The target is a thioredoxin-like fold domain-containing protein from Burkholderiales, possibly represented here by a single domain.

Target sequence: MTTSALAARPAATLPVPASLPEYARAATARGEPLVVMVTLAGCAFCEVVRGHYLEPMLQRGEVVAVQLDMRDRRTPVQDWQGRPSTGYELARAWRVRVAPTLLFLDERGRELAERLEGMGVADFYGPYLEQRLAQARAQLRSRR

Starting nanobody (VHH): EVQLVESGGGLVQAGGSLRLSCVASGIIVSKSNLAWYRQPPGNERDWVATIMGDSTSYADSVKGRFTVSRDNAKNTLYLQMNSLEPEDTATYYCWDLNTDIWGQGTLVTVSS

The predicted pose of the binder on its target:
Amino acid sequence: MTTSALAARPAATLPVPASLPEYARAATARGEPLVVMVTLAGCAFCEVVRGHYLEPMLQRGEVVAVQLDMRDRRTPVQDWQGRPSTGYELARAWRVRVAPTLLFLDERGRELAERLEGMGVADFYGPYLEQRLAQARAQLRSRR
Amino acid sequence: EVQLVESGGGLVQAGGSLRLSCVASGIIVSKSNLAWYRQPPGNERDWVATIMGDSTSYADSVKGRFTVSRDNAKNTLYLQMNSLEPEDTATYYCWDLNTDIWGQGTLVTVSS
């Protein structure tokens, strides 16, 4: 085999959740927030956040993370009331105005830390993400 | 294509044991975040156990009786169920959190 068919790997991705409550329970059962990435097709920085930060962390079991496209009006997602919604409807309900936006949620969809919005300085995105995860984890521990 | 296939369910008397298997294809079990859920007849799915990285966690109702594990050589997730009770009767599903793919389920019936 002179050439690997693997020279072009698929773009990094996160699961598109069928159910937010199921993912949130899986996360908080471990003392972790559910990380929701509100994303948008064609967003270059979204690819950076997904590919350099979230997907590798997901693969190592360091985070429970899902994505929702803020223009997706078709793909059903169960909300915290058990009702079908979409990424479009959820992003509007959360008043998300920019992609990427990371939300750090508990099992009822309440924010455990300040969201990360937009194109911050990419060189420092990791420390900001770590700070928010630490805040969310501390909030979950303090409720016990 | 990701597929998860559960097996090992059946009829067992209370106090008995079963081991469920979830054979995966299209993912690598050692690199995946995986969970077991169950759906009792006429009820919603309930979380049972999760394995992520080197960490496992269990619902209070099964803690001490159930053990989740991986066999990386066989690309398989297991659920060892001991001291089974009638309330453990359910269809058991494995779930890959990284792709949001579920198996078809395997039925466990615990008779008194």

The target site comprised a loop (Pro15 to Ala18), a helical face (Glu22 to Arg30), and a stretch running from helical Leu58 through a loop to a strand at Val64 and Ala65. Residues are numbered sequentially along each chain, without an antibody scheme, and all mutations were in the binder. Every structure and outcome here was computed, and none rests on a binding measurement.

## Variant 1

Asn33Leu, Leu97Ile and Asp100Glu together scored far below the starting design, the first working design. No reliable pose emerged. Originally, binder Asn33 and Asp100 hydrogen-bonded to the backbone of target Leu58 and Ala18, respectively, while binder Leu97 made a backbone hydrogen bond to target Tyr23. Both Leu97 and Asp100 also packed against that tyrosine. Any of these contacts could have suffered.

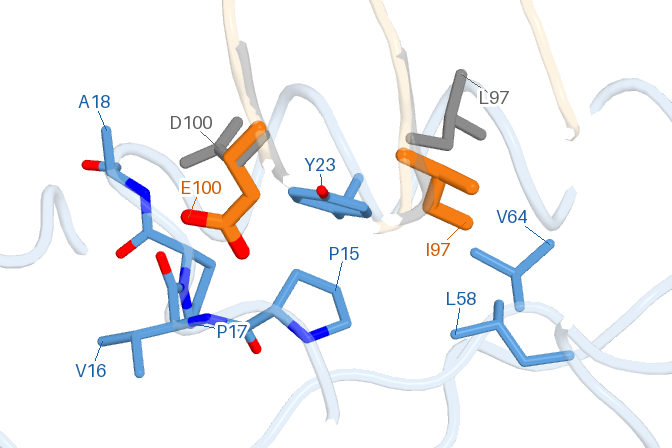
Asp100Glu and Leu97Ile overlaid on the earlier pose near target Ala18 and Tyr23, with old side chains gray, new ones orange and target residues blue. Throughout, dashed lines are the polar contacts of just the one model drawn; the description keeps to bonds found in a majority of the models.

## Variant 2

Thr50Asp, Trp95Arg and Thr99Met were computed to be highly unfavorable, leaving the pose uncertain. Binder Trp95 had covered target Glu22, Tyr23 and Ala26, and binder Thr50 had rested against target Arg30. Charged replacements may have suited these packing roles poorly.

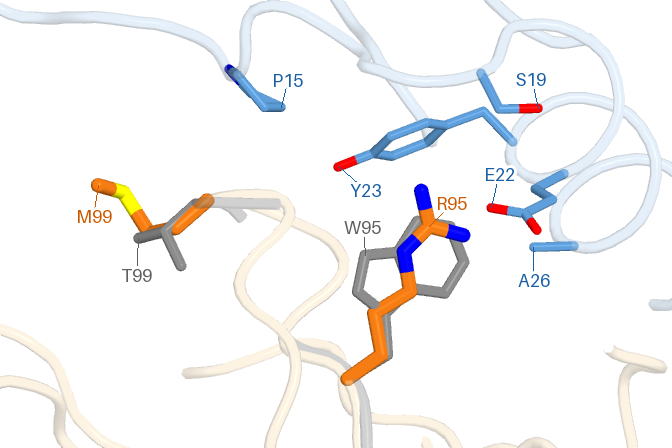
Trp95Arg and Thr99Met on the earlier pose, beside target Pro15, Glu22, Tyr23 and Ala26.

## Variant 3

With Asn33Tyr and Ser57Thr, the nanobody scored far below the working design and could not be placed reliably. Binder Ser57 had only grazed target Arg30, so the likelier cost was replacing the small hydrogen-bonding residue at 33 with a ring.

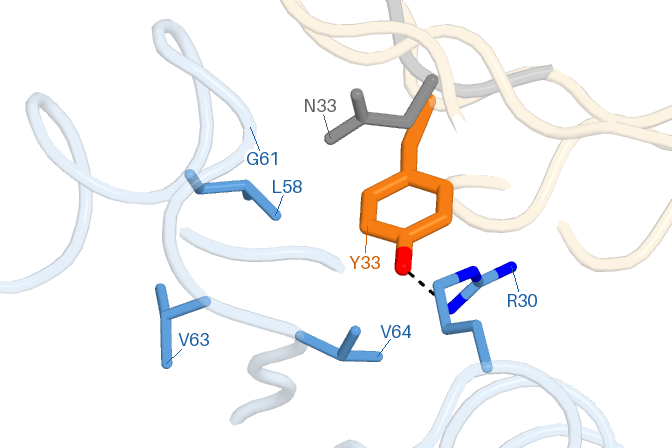
Asn33Tyr near target Leu58, Gly61 and Val64.

## Variant 4

Ser55Asp and Leu97Met scored above the working design and were carried forward. In CDR2, serine had scarcely reached target Arg30, whereas aspartate formed a salt bridge with it. In CDR3, methionine kept the hydrogen bond and packing at target Tyr23 and also reached target Ala26 and Val64, as its longer, flexible chain allows. Either mutation, or both, could explain the gain.

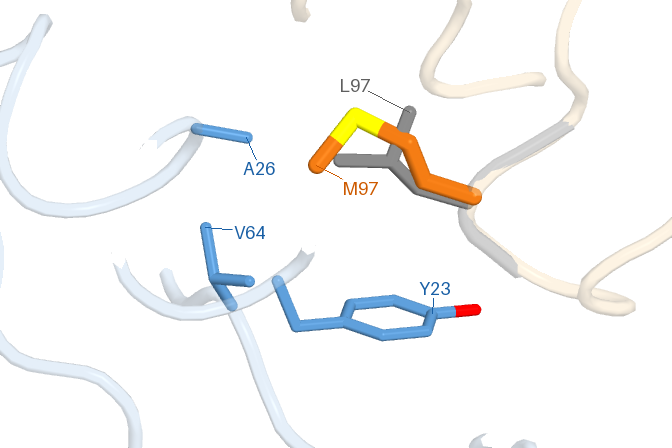
Leu97Met among target Tyr23, Ala26 and Val64.

## Variant 5

Asp55Glu, Ser57Leu and Asn98Ala were strongly unfavorable in the computation, with no dependable pose. Glutamate kept the charge at 55 but may have altered the salt bridge's geometry. Alanine also shortened binder Asn98, which had packed against target Leu58.

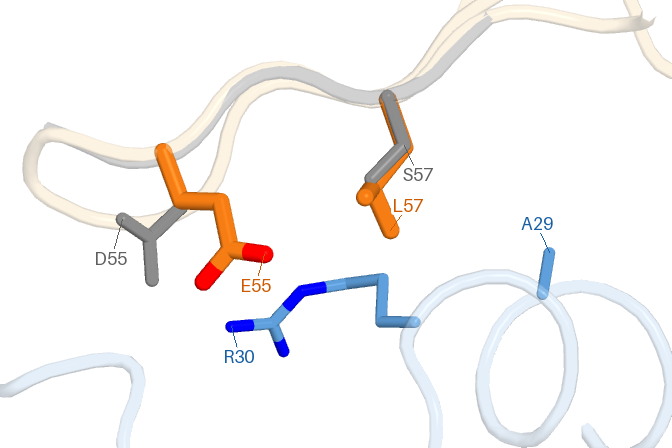
Asp55Glu and Ser57Leu on the earlier pose, by target Ala29 and Arg30.

## Variant 6

Lys31Ala, Thr99Val and Asp100Tyr scored far below the working design, and the binding mode was unresolved. Binder Lys31 and Thr99 had only brushed target Gln59 and Pro15, making the loss of Asp100's hydrogen bond a more plausible cause.

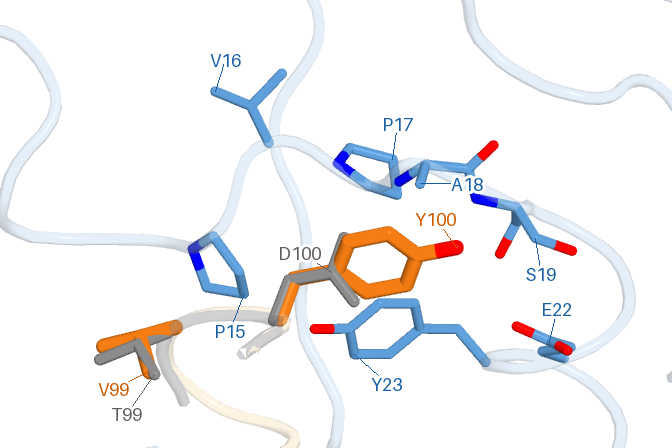
Asp100Tyr and Thr99Val on the earlier pose, near target Pro15, Ala18 and Tyr23.

## Variant 7

The pairing of Met97Gln and Thr99Arg was computed to be very unfavorable. No trustworthy pose remained, perhaps because a polar amide fitted poorly against target Tyr23, Ala26 and Val64, where methionine had packed.

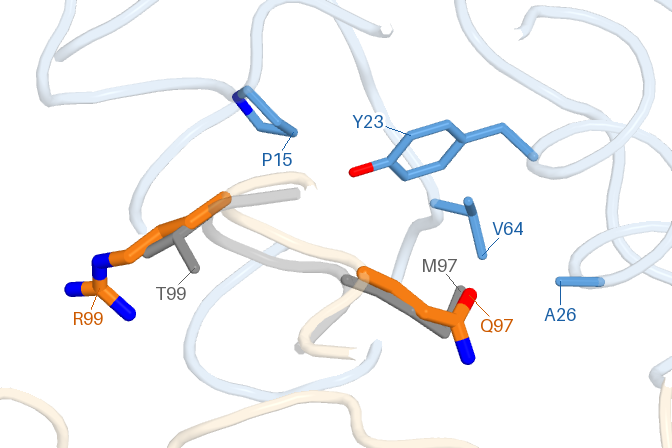
Met97Gln and Thr99Arg on the earlier pose, with target Pro15, Tyr23, Ala26 and Val64.

## Variant 8

Asn33Val, Asp55Pro and Asp100Asn scored far below the working design, without a credible pose. Valine has no side-chain hydrogen-bonding group, proline could not replace the salt bridge, and asparagine kept aspartate's shape but lost its charge. Their effects could not be separated.

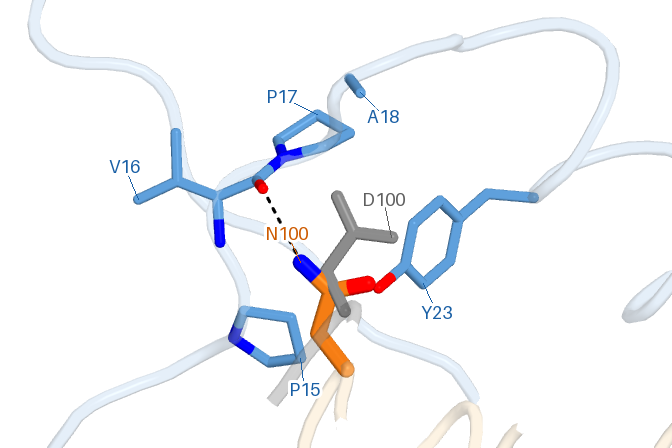
Asp100Asn beside target Ala18 and Tyr23.

## Variant 9

Ile28Ser with Asn98Ser was computed to be sharply unfavorable, and placement was uncertain. Serine at 98 offered less surface to target Leu58. Binder Ile28 had no consistent target contact, though it may have supported CDR1's shape.

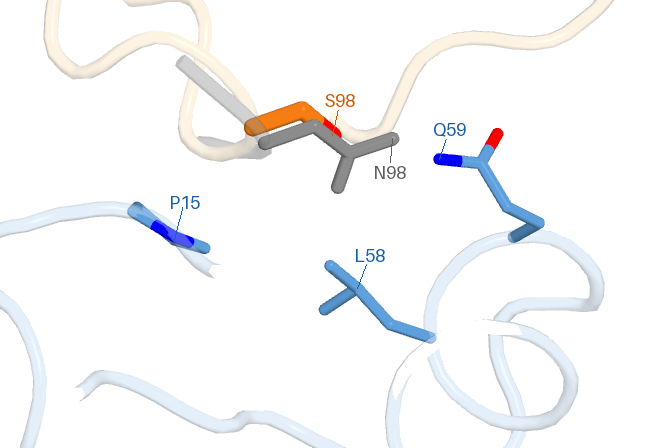
Asn98Ser near target Pro15, Leu58 and Gln59.

## Variant 10

Carrying Asn33Gly and Asp100Thr, the nanobody scored far below the working design and had no clear pose. Both original residues had hydrogen-bonded to the target's backbone, which may have helped fix the binder's orientation.

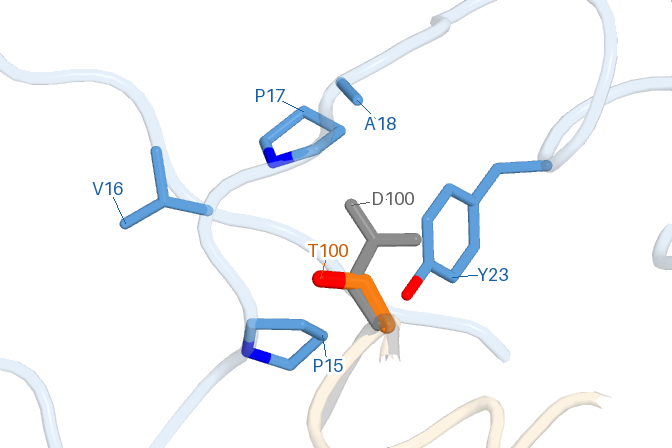
Asp100Thr on the earlier pose, near target Ala18 and Tyr23.

## Variant 11

Asp55Asn and Trp95Asn were computed to be heavily unfavorable, with no convincing complex. They removed the charge facing target Arg30 and the broad ring lying against target Glu22 and Tyr23. Either loss may have sufficed.

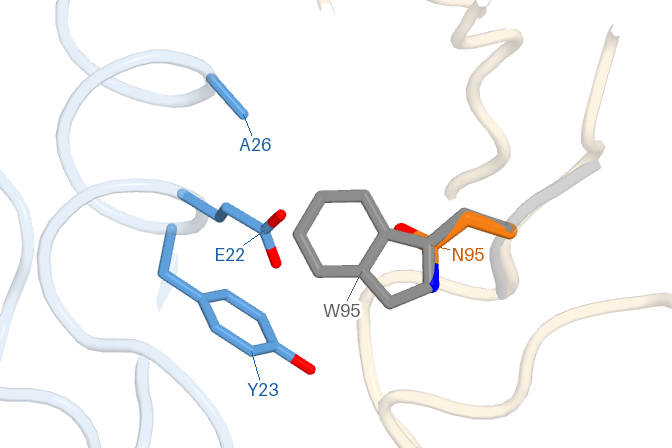
Trp95Asn on the earlier pose, facing target Glu22, Tyr23 and Ala26.

## Variant 12

Asn33Glu, Asp96Glu and Asp100Ala scored far below the working design, and the pose was unreliable. Binder Asp96 had been marginal to target Tyr23, so suspicion again fell on the hydrogen-bonding positions 33 and 100.

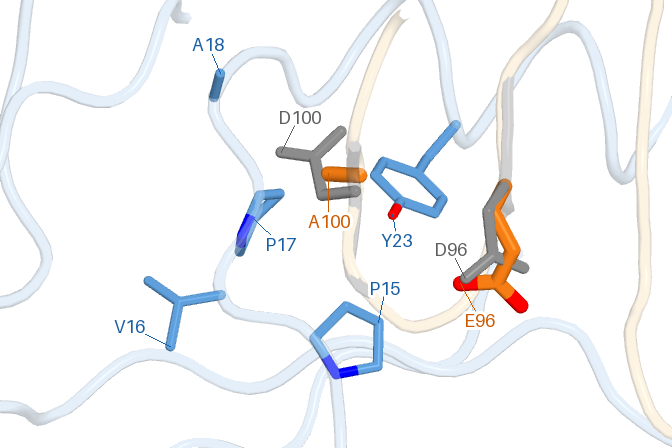
Asp100Ala and Asp96Glu on the earlier pose, by target Ala18 and Tyr23.

## Variant 13

Lys31Arg plus Asp55Met was computed to be very unfavorable and gave no settled pose. Position 31 kept its charge and had hardly met the target, so methionine's inability to form a salt bridge with target Arg30 seemed the likelier explanation.

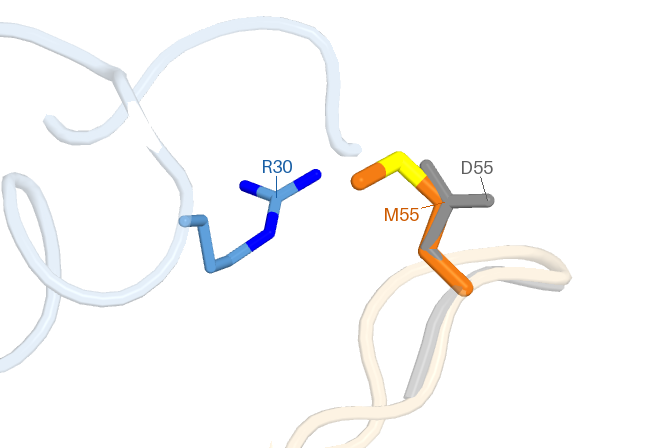
Asp55Met on the earlier pose, next to target Arg30.

## Variant 14

Ser57Tyr and Asn98Glu scored far below the working design, leaving the arrangement in doubt. Tyrosine added bulk where serine had skimmed target Ala29 and Arg30, and glutamate put a charge where asparagine had met target Leu58. Either may have been hard to accommodate.

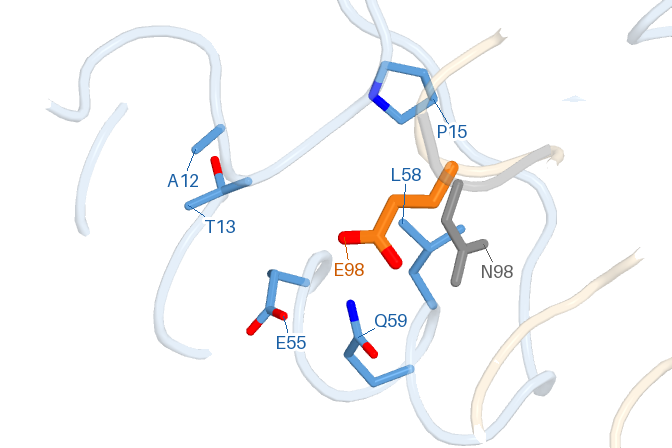
Asn98Glu on the earlier pose, near target Glu55, Leu58 and Gln59.

## Variant 15

Thr50Ile, Met52Tyr and Thr99Ile scored far above the working design and were all adopted. In CDR2, the more hydrophobic Ile50 kept threonine's packing on target Arg30 and added target Ala26. Binder Tyr52 retained methionine's contacts with target Arg30, Gly61 and Val64, and also packed against target Val63 and hydrogen-bonded to its backbone. Position 99 still only grazed target Pro15.

The gain came despite binder Tyr37 losing a hydrogen bond to the backbone of target Glu22, and binder Met97 losing contact with target Val64. The fuller CDR2 contacts were the probable cause, though no mutation was tested alone.

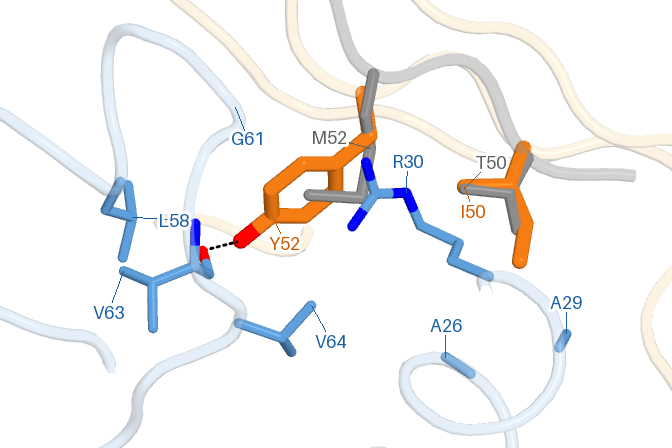
Met52Tyr and Thr50Ile against target Ala26, Arg30, Gly61, Val63 and Val64.

## Variant 16

Lys31Arg, Ile50Thr and Tyr52Met scored far below the new working design. Binder Thr50 barely reached target Arg30, Met52 lost both interactions with target Val63, and neither Thr50 nor binder Trp95 packed on target Ala26. Binder Arg31 made no lasting contact. The Tyr37 hydrogen bond and Met97's contact with target Val64 returned but did not compensate. Since Ile99 remained, this supported the importance of positions 50 and 52 together, although Lys31Arg may have contributed.

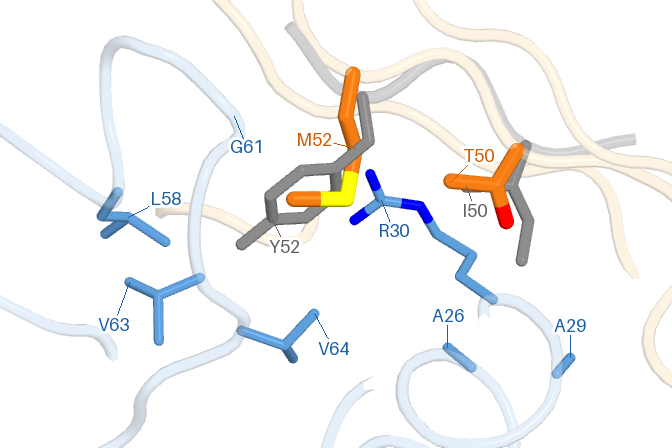
Tyr52Met and Ile50Thr near target Ala26, Arg30, Val63 and Val64.

## Variant 17

Ser57Ile, Asn98Asp and Asp100Met were computed to be strongly unfavorable, with no secure pose. They put a charge beside target Leu58 and replaced the polar residue facing target Ala18, losses for which the revised CDR2 apparently could not make up.

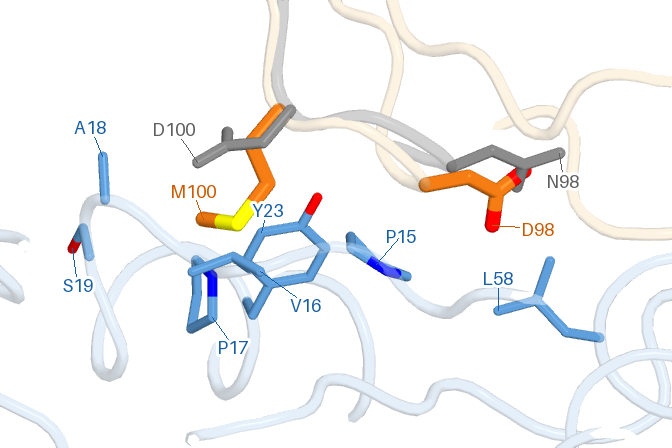
Asp100Met and Asn98Asp on the earlier pose, near target Ala18, Tyr23 and Leu58.

## Variant 18

Ile50Trp, Gly53Gln and Asp55Glu scored far below the working design and yielded no reliable complex. All three enlarged CDR2 residues. Crowding was plausible at target Ala26 and Arg30, or at target Arg60 and Gly61, which binder Gly53 had just touched.

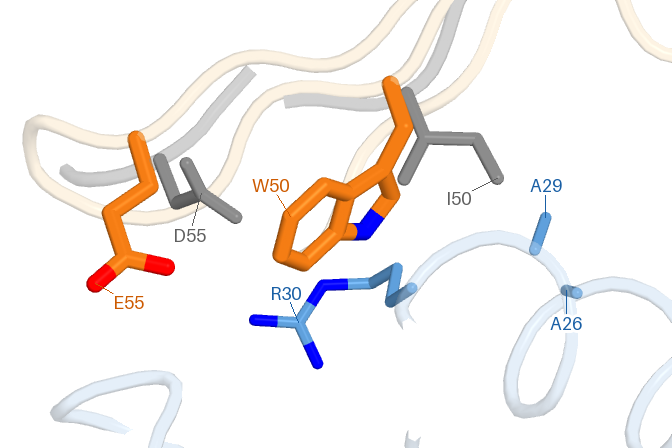
Ile50Trp and Asp55Glu on the earlier pose, by target Ala26, Ala29 and Arg30.

## What the target wants

Variant 15 was the best design, scoring far above the start with a confidently predicted interface. It carried Thr50Ile, Met52Tyr, Ser55Asp, Leu97Met and Thr99Ile.

Final sequence: EVQLVESGGGLVQAGGSLRLSCVASGIIVSKSNLAWYRQPPGNERDWVAIIYGDDTSYADSVKGRFTVSRDNAKNTLYLQMNSLEPEDTATYYCWDMNIDIWGQGTLVTVSS

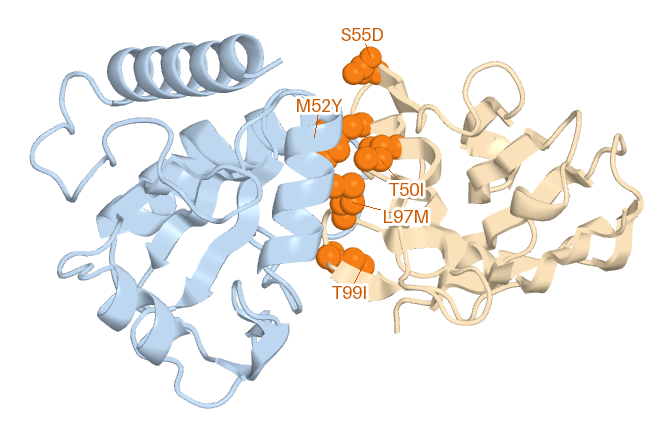
The final complex, with the target pale blue, the binder pale orange and side chains differing from the start as orange spheres.

The predictions favored surrounding target Arg30 with CDR2 residues: a medium hydrophobic side chain at 50 that also reached target Ala26, tyrosine at 52 to pack and hydrogen-bond at target Val63, and aspartate at 55 for the salt bridge. Around target Tyr23, they favored a broad aromatic at binder position 95 and a flexible hydrophobic residue at 97. In the final model, framework Asp46 also formed a salt bridge with target Arg25, and framework Trp47 packed on target Arg25 and Ala29. Neither was varied.

The predictions also favored keeping binder Asn33 and Asp100 for hydrogen bonds to the target backbone, and Asn98 against target Leu58. Every variant that replaced one of these, or Trp95 or Asp55, scored far below its parent, though always with other mutations present. On that evidence, the changes to avoid are added charge at packing positions, extra bulk at 50, 53 or 57, and even conservative swaps of those short polar residues.